# Designing a minibinder against a stress-response A/B barrel protein

The target is a stress-response A/B barrel domain-containing protein from Actinomycetes.

Target sequence: MFNHVGHLTLALGTTDDQVEAILSGLLALPGQIHGLVEAEVVRDAGLTDGNATLRFHMRFDSEEAWRVYGKHPAHVAVVTEHIAPVLGSKAFVQYDDAAVRRGFATTPE

Starting binder sequence: SKEEEREVAERFAKFLRKYLKDFSEEEIKELARELAKLLMEDASKEEVLDLLKRKGVTDENIVKIIIMVMMFR

Predicted starting complex, target first:
Amino acid sequence: MFNHVGHLTLALGTTDDQVEAILSGLLALPGQIHGLVEAEVVRDAGLTDGNATLRFHMRFDSEEAWRVYGKHPAHVAVVTEHIAPVLGSKAFVQYDDAAVRRGFATTPE
Amino acid sequence: SKEEEREVAERFAKFLRKYLKDFSEEEIKELARELAKLLMEDASKEEVLDLLKRKGVTDENIVKIIIMVMMFR
């Protein structure tokens, strides 16, 4: 599957309701956008100064589905209504599942 | 599609009305259509920036509009 992971740092003064609107808006997108199969969101735990405010992970059937998602009116609505008004900065990563590398606590013999 | 582009333009216009209070409704609609077209065409950040400067958008509002249009390309 194709993956789009983002960290959003929101502007000072962003309310809890504004954060919740972003999370809820993103979670609603798989029901509206073909090829977007899963959305996962989480608030940062607040343990370290300078952390992002929230993280999302969107999973797609294909890279093409991710390109369609970027222009889809439902996604644009979430961006224009909830994200753009409060966004300070973003950091994004896109990757295919096949590019993932894993390390384990114990190396088998 | 042209339907999706028109719908995107409507979303952009709603956003622009909030921040570009010195622009007329006709200016808002025209800018929204131009930005929606640039999004659909995968236009560069520089193309979007050039358009906004030509329209006389302030630096503060340019940042918000760039985020709105370019967040995912």

All structures and binding effects described here are computed predictions, and none is an experimental measurement.

## The binder's first helix, loop and fourth helix

If Tyr19Thr and Asp42Tyr are made, the binder is predicted to bind worse than the starting design, our first baseline. Asp42, in a binder loop, forms a salt bridge with target Lys71. Tyrosine instead lies against target Lys71 and Arg67 and hydrogen-bonds to the latter's backbone. In the binder's first helix, Thr19 loses a faint contact with target Pro85. The lost charge pair is a plausible cause, although neither swap is tested alone. Both are dropped.

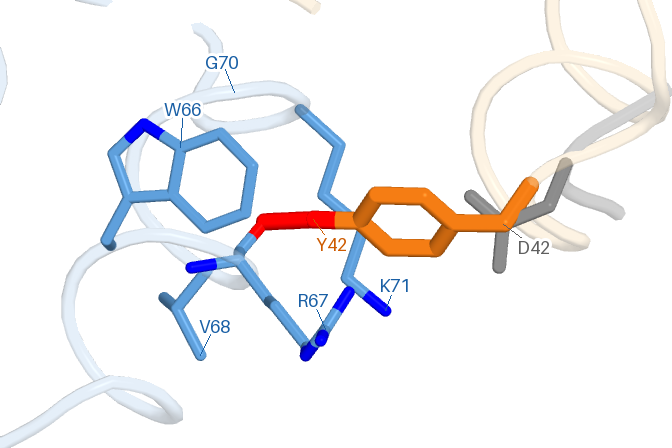
Asp42Tyr near target Arg67 and Lys71, with the old side chain gray, the new one orange and target residues blue. Each close-up shows one of several predicted models, with close polar atoms joined by dashes; a bond that most other predictions lack is treated as absent in the text.

Introduced together, Phe15Lys and Met71Tyr are a predicted setback and are not kept. Binder Phe15 covers target Thr80, Ala84 and Pro85, whereas lysine hydrogen-bonds to the backbone of target Thr80 and pairs with target Glu81. Binder Arg11 meanwhile loses its own bridge to that glutamate. In the fourth helix, binder Tyr71 occupies much the same site as methionine. The variant may be giving up nonpolar packing merely to exchange one salt bridge for another.

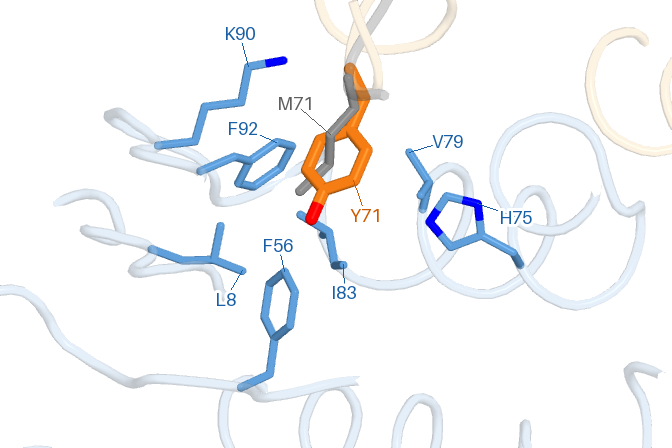
Met71Tyr among target Leu8, His75, Val79, Ile83 and Phe92.

Phe72Leu on the binder: predicted binding rises over the baseline. The phenylalanine reaches from the fourth helix to target His4, Phe56, His75, Val79 and Phe92. Leucine settles on just Val76 and Val79 of a target helix, and binder Met71 loses its backbone hydrogen bond to target Lys90. A branched aliphatic side chain may fit these valines well enough to outweigh the lost contacts. This variant becomes the baseline.

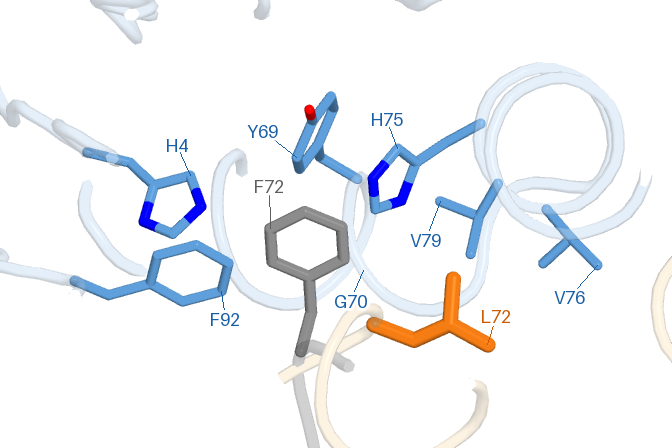
Phe72Leu with target His4, His75, Val76, Val79 and Phe92.

According to the structural model, Glu10Gly with Arg11His increases binding. Binder position 10 has no lasting target contact before or after. Binder His11 rests on target Val76 and Ala77 as arginine does, but without the salt bridge to target Glu81. A compact, largely uncharged residue may suit this nonpolar patch, though the credit cannot be divided between the swaps. Both are carried forward.

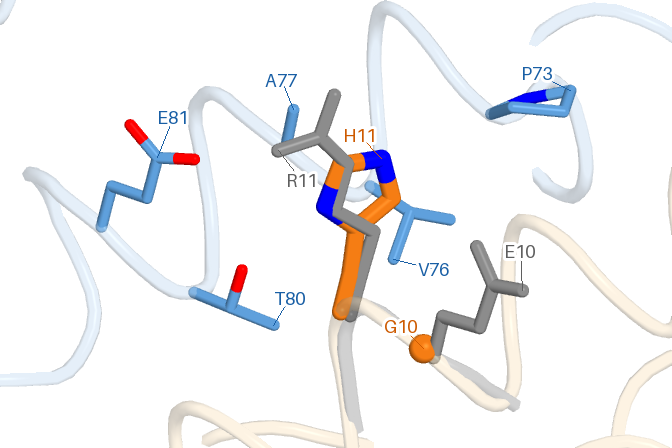
Arg11His and Glu10Gly with target Val76, Ala77 and Glu81.

If Leu72Phe is now made, the binder is expected to bind worse. The ring leaves target Val76 and returns to target His4, His75 and Phe92, while binder Met71 regains its hydrogen bond to target Lys90. Again, fit against the target's valines appears to matter more than a wider reach. The baseline keeps Leu72.

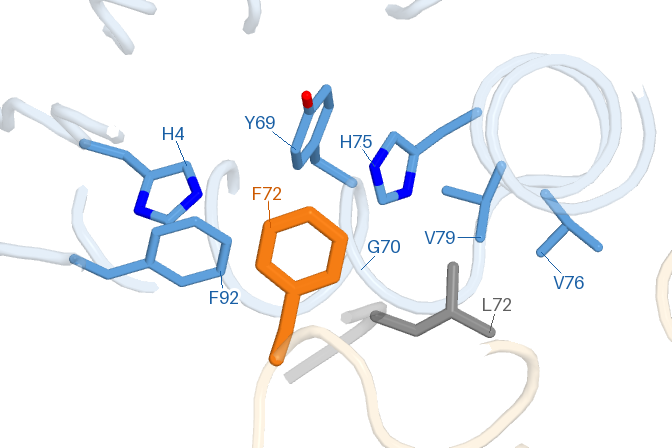
Leu72Phe with target His4, His75, Val76, Val79 and Phe92.

## Around target Lys71 and Lys90

Introduced into this binder, Leu39Trp and Asp42Gln are a large setback for predicted binding. Leu39, in the binder's second helix, lies against target Lys71. Tryptophan keeps that contact, reaches target Val76 and hydrogen-bonds to the backbone of target Gly70. However, the lysine loses both its salt bridge with binder position 42 and its backbone hydrogen bond with binder Met40. The new contacts apparently cannot replace that arrangement, and the variant is discarded.

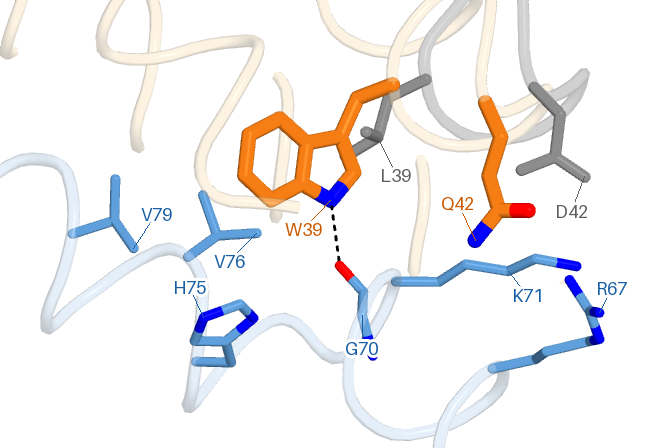
Leu39Trp and Asp42Gln around target Arg67, Gly70, Lys71 and Val76.

Ile67Ser and Met70Glu on the binder: modelled binding goes up against the baseline. In the fourth helix, binder Ser67 only grazes target Leu87, which isoleucine packs against. Binder Glu70 turns a marginal contact with Lys90, on a target strand, into a backbone hydrogen bond. That bond may help, as may a negative charge near the lysine, although no salt bridge appears and neither swap is isolated. Both join the baseline.

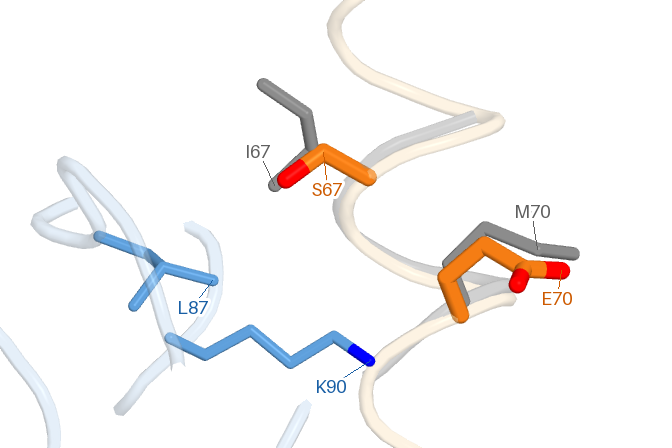
Met70Glu and Ile67Ser beside target Leu87 and Lys90.

According to the model, His11Asp with Leu39Asp sharply decreases binding. Binder Asp11 still meets target Val76 and Ala77, but binder Asp39 hardly reaches target Lys71, and the hydrogen bond from binder Met40 disappears. Carboxylates are costly to withdraw from water, so both may be poor substitutes at packing positions, even with a lysine nearby. Neither is kept.

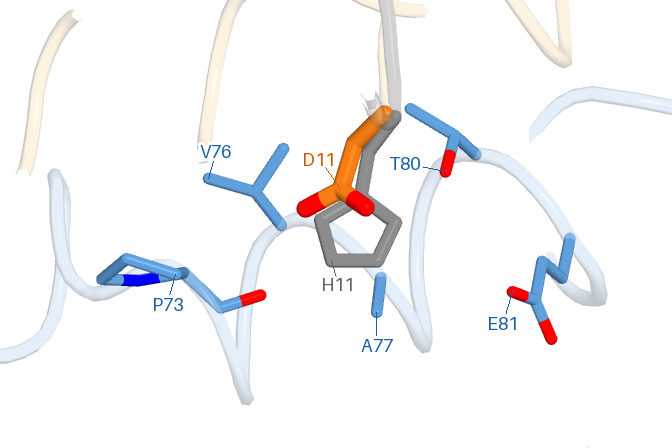
His11Asp facing target Val76, Ala77 and Glu81.

## The target's helical face and neighboring strands

If Glu4Asp is made, the binder is predicted to bind about equally well. Either acid, near the start of the binder's first helix, leans on target Pro73, so the extra methylene seems unimportant. The baseline retains Glu4.

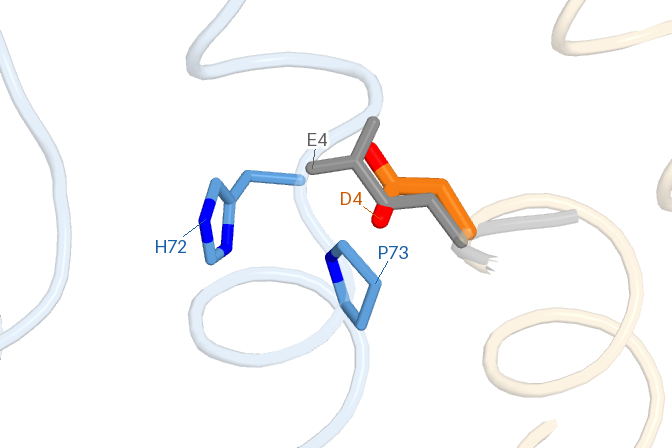
Glu4Asp beside target His72 and Pro73.

Introduced as a pair, His11Arg and Phe12Leu set computed binding back. Binder Arg11 recovers the salt bridge with target Glu81 but leaves target Val76. Binder Leu12 only brushes target Val76 and Thr80, which the phenylalanine ring covers. Binder Leu39 also loses its packing, and binder Glu70 its hydrogen bond. A salt bridge seems a poor exchange for coverage of this helical face, and the baseline stands.

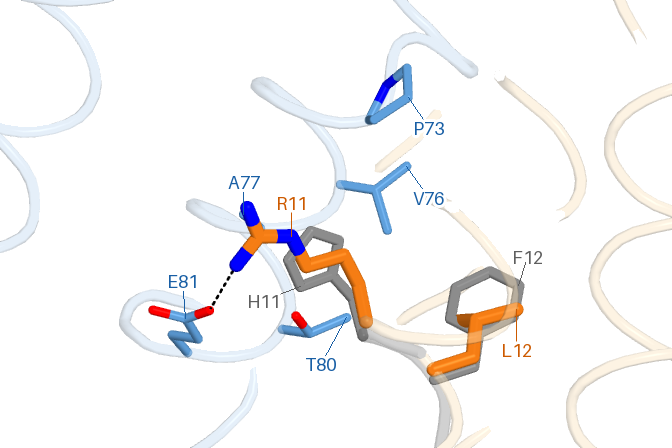
His11Arg and Phe12Leu opposite target Val76, Ala77, Thr80 and Glu81.

Met71Tyr alone on the binder: predicted binding stays level with the baseline. Tyrosine keeps methionine's contacts with target Leu8, Val79, Ile83, Leu87, Lys90 and Phe92 and adds target His75, while binder Glu70 loses its hydrogen bond. This largely hydrophobic pocket appears to accept a ring. That points toward Phe15Lys as the liability in the earlier pair, though the baseline has since changed. Methionine stays.

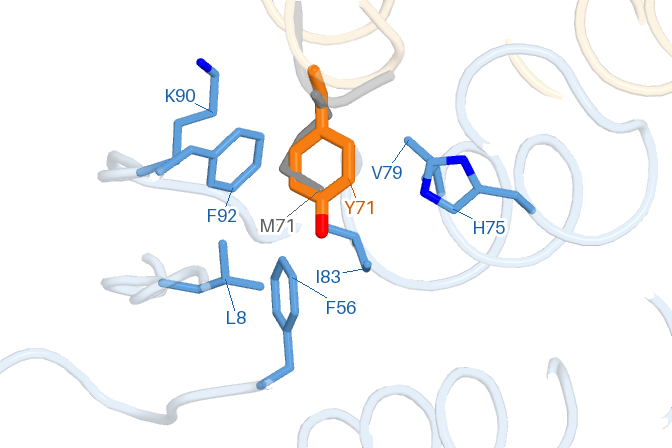
Met71Tyr with target Leu8, His75, Val79, Ile83, Lys90 and Phe92.

According to the structural model, Glu4Asp with Leu39Phe leaves binding essentially unaffected. Binder Asp4 still touches target Pro73, and binder Phe39 takes over leucine's packing against target Lys71. The lysine's polar contacts survive, suggesting that a moderately larger nonpolar neighbor is tolerated. The baseline is unchanged.

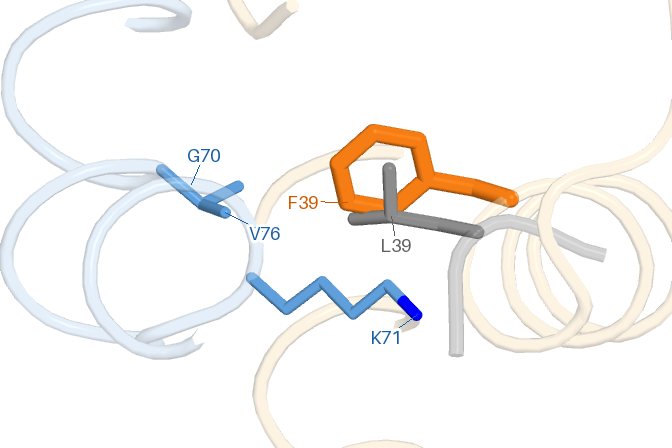
Leu39Phe near target Gly70, Lys71 and Val76.

If Lys14Thr and Leu72Lys are made, the binder is expected to bind far worse. Binder position 14 gives up only a glancing contact with target Glu81. Binder Lys72, however, abandons target Val76 and Val79 and scarcely reaches target Trp66. Putting a charge in place of the leucine that covers those valines is the likelier cause, although the swaps come together. Both are rejected.

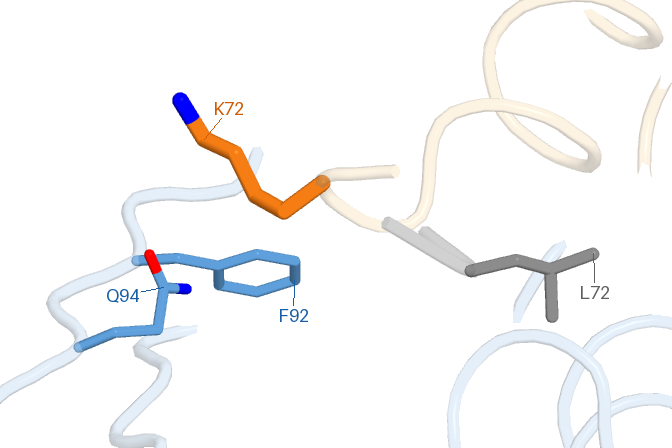
Leu72Lys with target Phe92 and Gln94, the old binder superimposed on the new pose.

Introduced into the binder, Met68Leu and Met71Val are a neutral change for predicted binding. Binder Leu68 keeps target Thr80 and Ala84 and adds target Val79. The short binder Val71 withdraws from most of its pocket, retaining only target Val79. Binder Leu72 gains target His75, while binder Glu70 loses its hydrogen bond. The gains may offset the losses, or filling the pocket may matter less than it appears to. Neither swap is adopted.

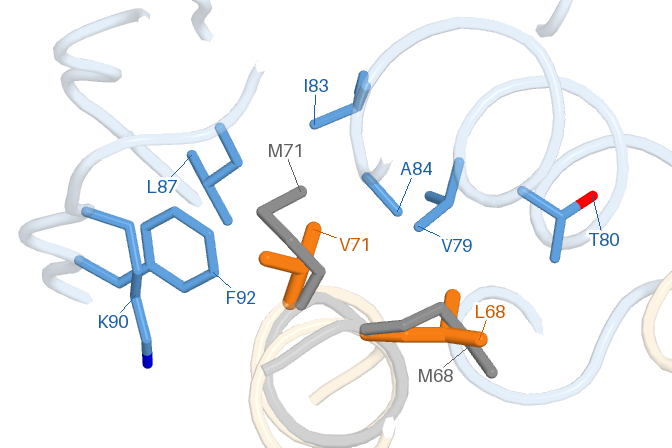
Met71Val and Met68Leu with target Val79, Thr80, Ile83, Ala84 and Phe92.

## Around target Pro73 and the binder's C-terminus

Glu4Trp and His11Val on the binder: computed binding is flat against the baseline. Binder Trp4 spreads from target Pro73 onto target Val68 and His72. Binder Val11 holds target Val76 and Ala77 and adds target Thr80. The contacts do not explain why this extra packing brings no gain, and the baseline stays as it is.

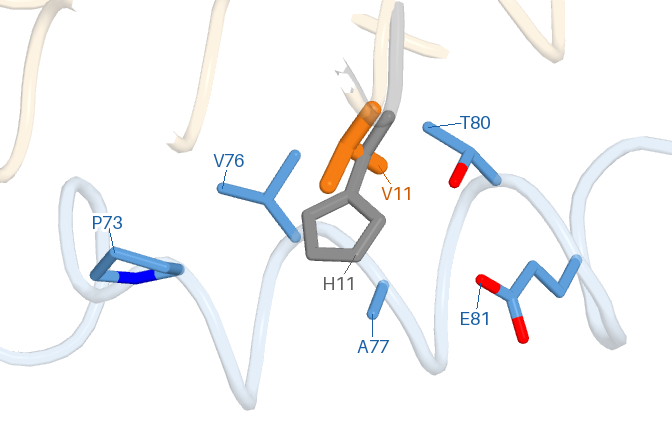
His11Val facing target Val76, Ala77 and Thr80.

According to the model, Val8Trp with Lys64Phe greatly decreases binding. Binder position 64 makes no stable target contact in either form. Binder Trp8 keeps valine's contacts with target Pro73 and Val76 and extends to target Lys71, hydrogen-bonding to its backbone. Binder Leu39 and Met40 both lose their hold on that lysine, which suggests that the bulky indole displaces them. The variant is dropped.

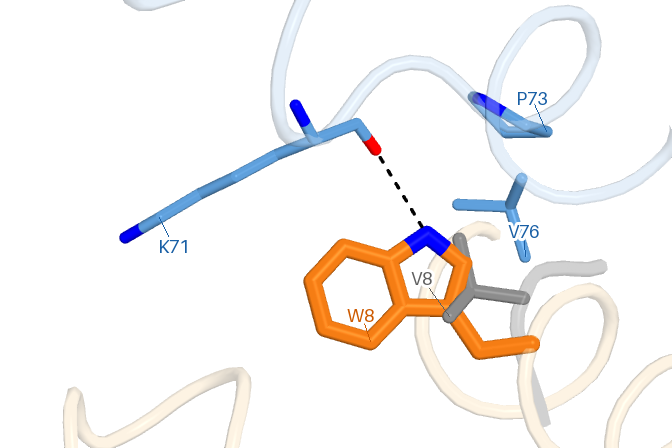
Val8Trp with target Lys71, Pro73 and Val76.

If Glu7Asp and Leu72Phe are made, the binder is predicted to bind about as well as the baseline. Binder Asp7 preserves the contact with target Pro73. This time binder Phe72 stays on target Val76 and Val79 and adds target His75, without reaching the strands. Retaining both valines may explain why the ring is now tolerated, but the baseline and the accompanying swap also differ from the earlier test. Neither swap is kept.

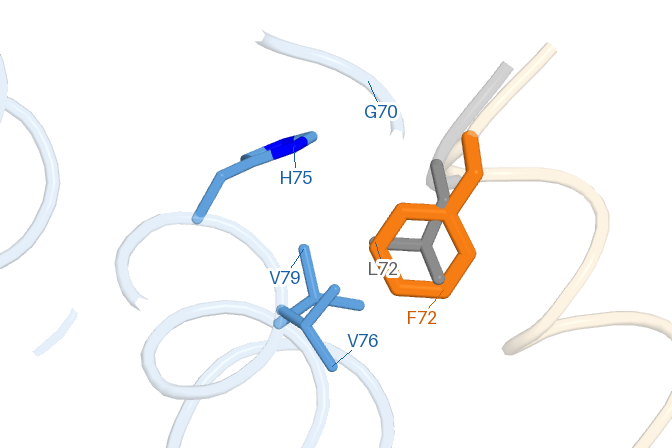
Leu72Phe against target His75, Val76 and Val79.

Introduced together, Glu4Asp and Arg73Lys are neutral for modelled binding. Binder Asp4 again rests on target Pro73. At the binder's C-terminus, arginine skims target His4, Trp66 and Phe92, and lysine skims only the latter two. Binder Glu70 loses its hydrogen bond with no evident cost. These conservative swaps are not carried forward.

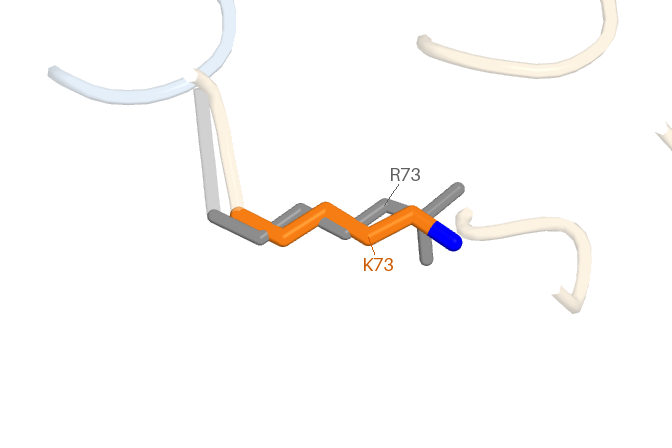
Arg73Lys on the binder, with no target residue near enough to draw.

## The interface as a whole

The best design carries Glu10Gly, Arg11His, Ile67Ser, Met70Glu and Phe72Leu, and is predicted to bind far better than the starting binder. Its interface is modelled with confidence.

Final binder sequence: SKEEEREVAGHFAKFLRKYLKDFSEEEIKELARELAKLLMEDASKEEVLDLLKRKGVTDENIVKIISMVEMLR

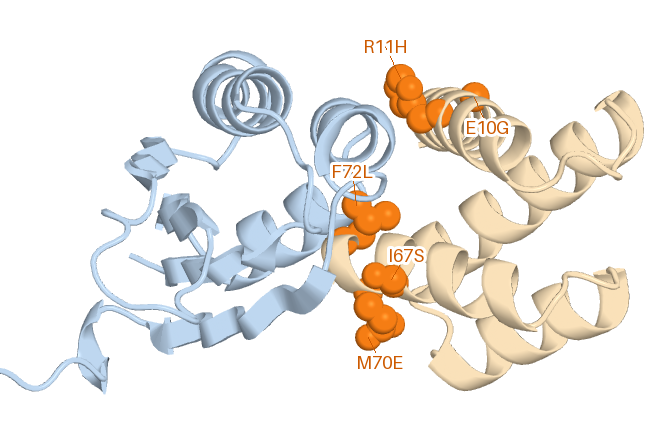
The final complex, with the target pale blue, the binder pale orange and side chains that differ from the start as orange spheres.

The predictions favor nonpolar coverage of the target's helical face from Pro73 to Ala84. On the binder, that means a small Val8, aromatic Phe12 and Phe15, a largely uncharged residue such as histidine or valine at 11, and methionine or leucine at 68. Leucine at binder position 72, seated on target Val76 and Val79, is the only gain traced to a single swap. Binder position 71 accepts methionine or tyrosine, while positions 4, 7 and 73 tolerate the swaps tried.

Beside this face, the predictions favor surrounding target Lys71 with leucine or phenylalanine at binder position 39, the backbone hydrogen bond of binder Met40 and the charge of binder Asp42. Near target Leu87 and Lys90 they favor binder Ser67 and Glu70 as a pair, although the latter's hydrogen bond appears dispensable. Judging from paired swaps, the changes to avoid are charges at binder packing positions 11, 15, 39 and 72, a smaller side chain at 12, and tryptophan at 8 or 39. Every variant that breaks the bond between binder Met40 and target Lys71 is predicted to bind far worse.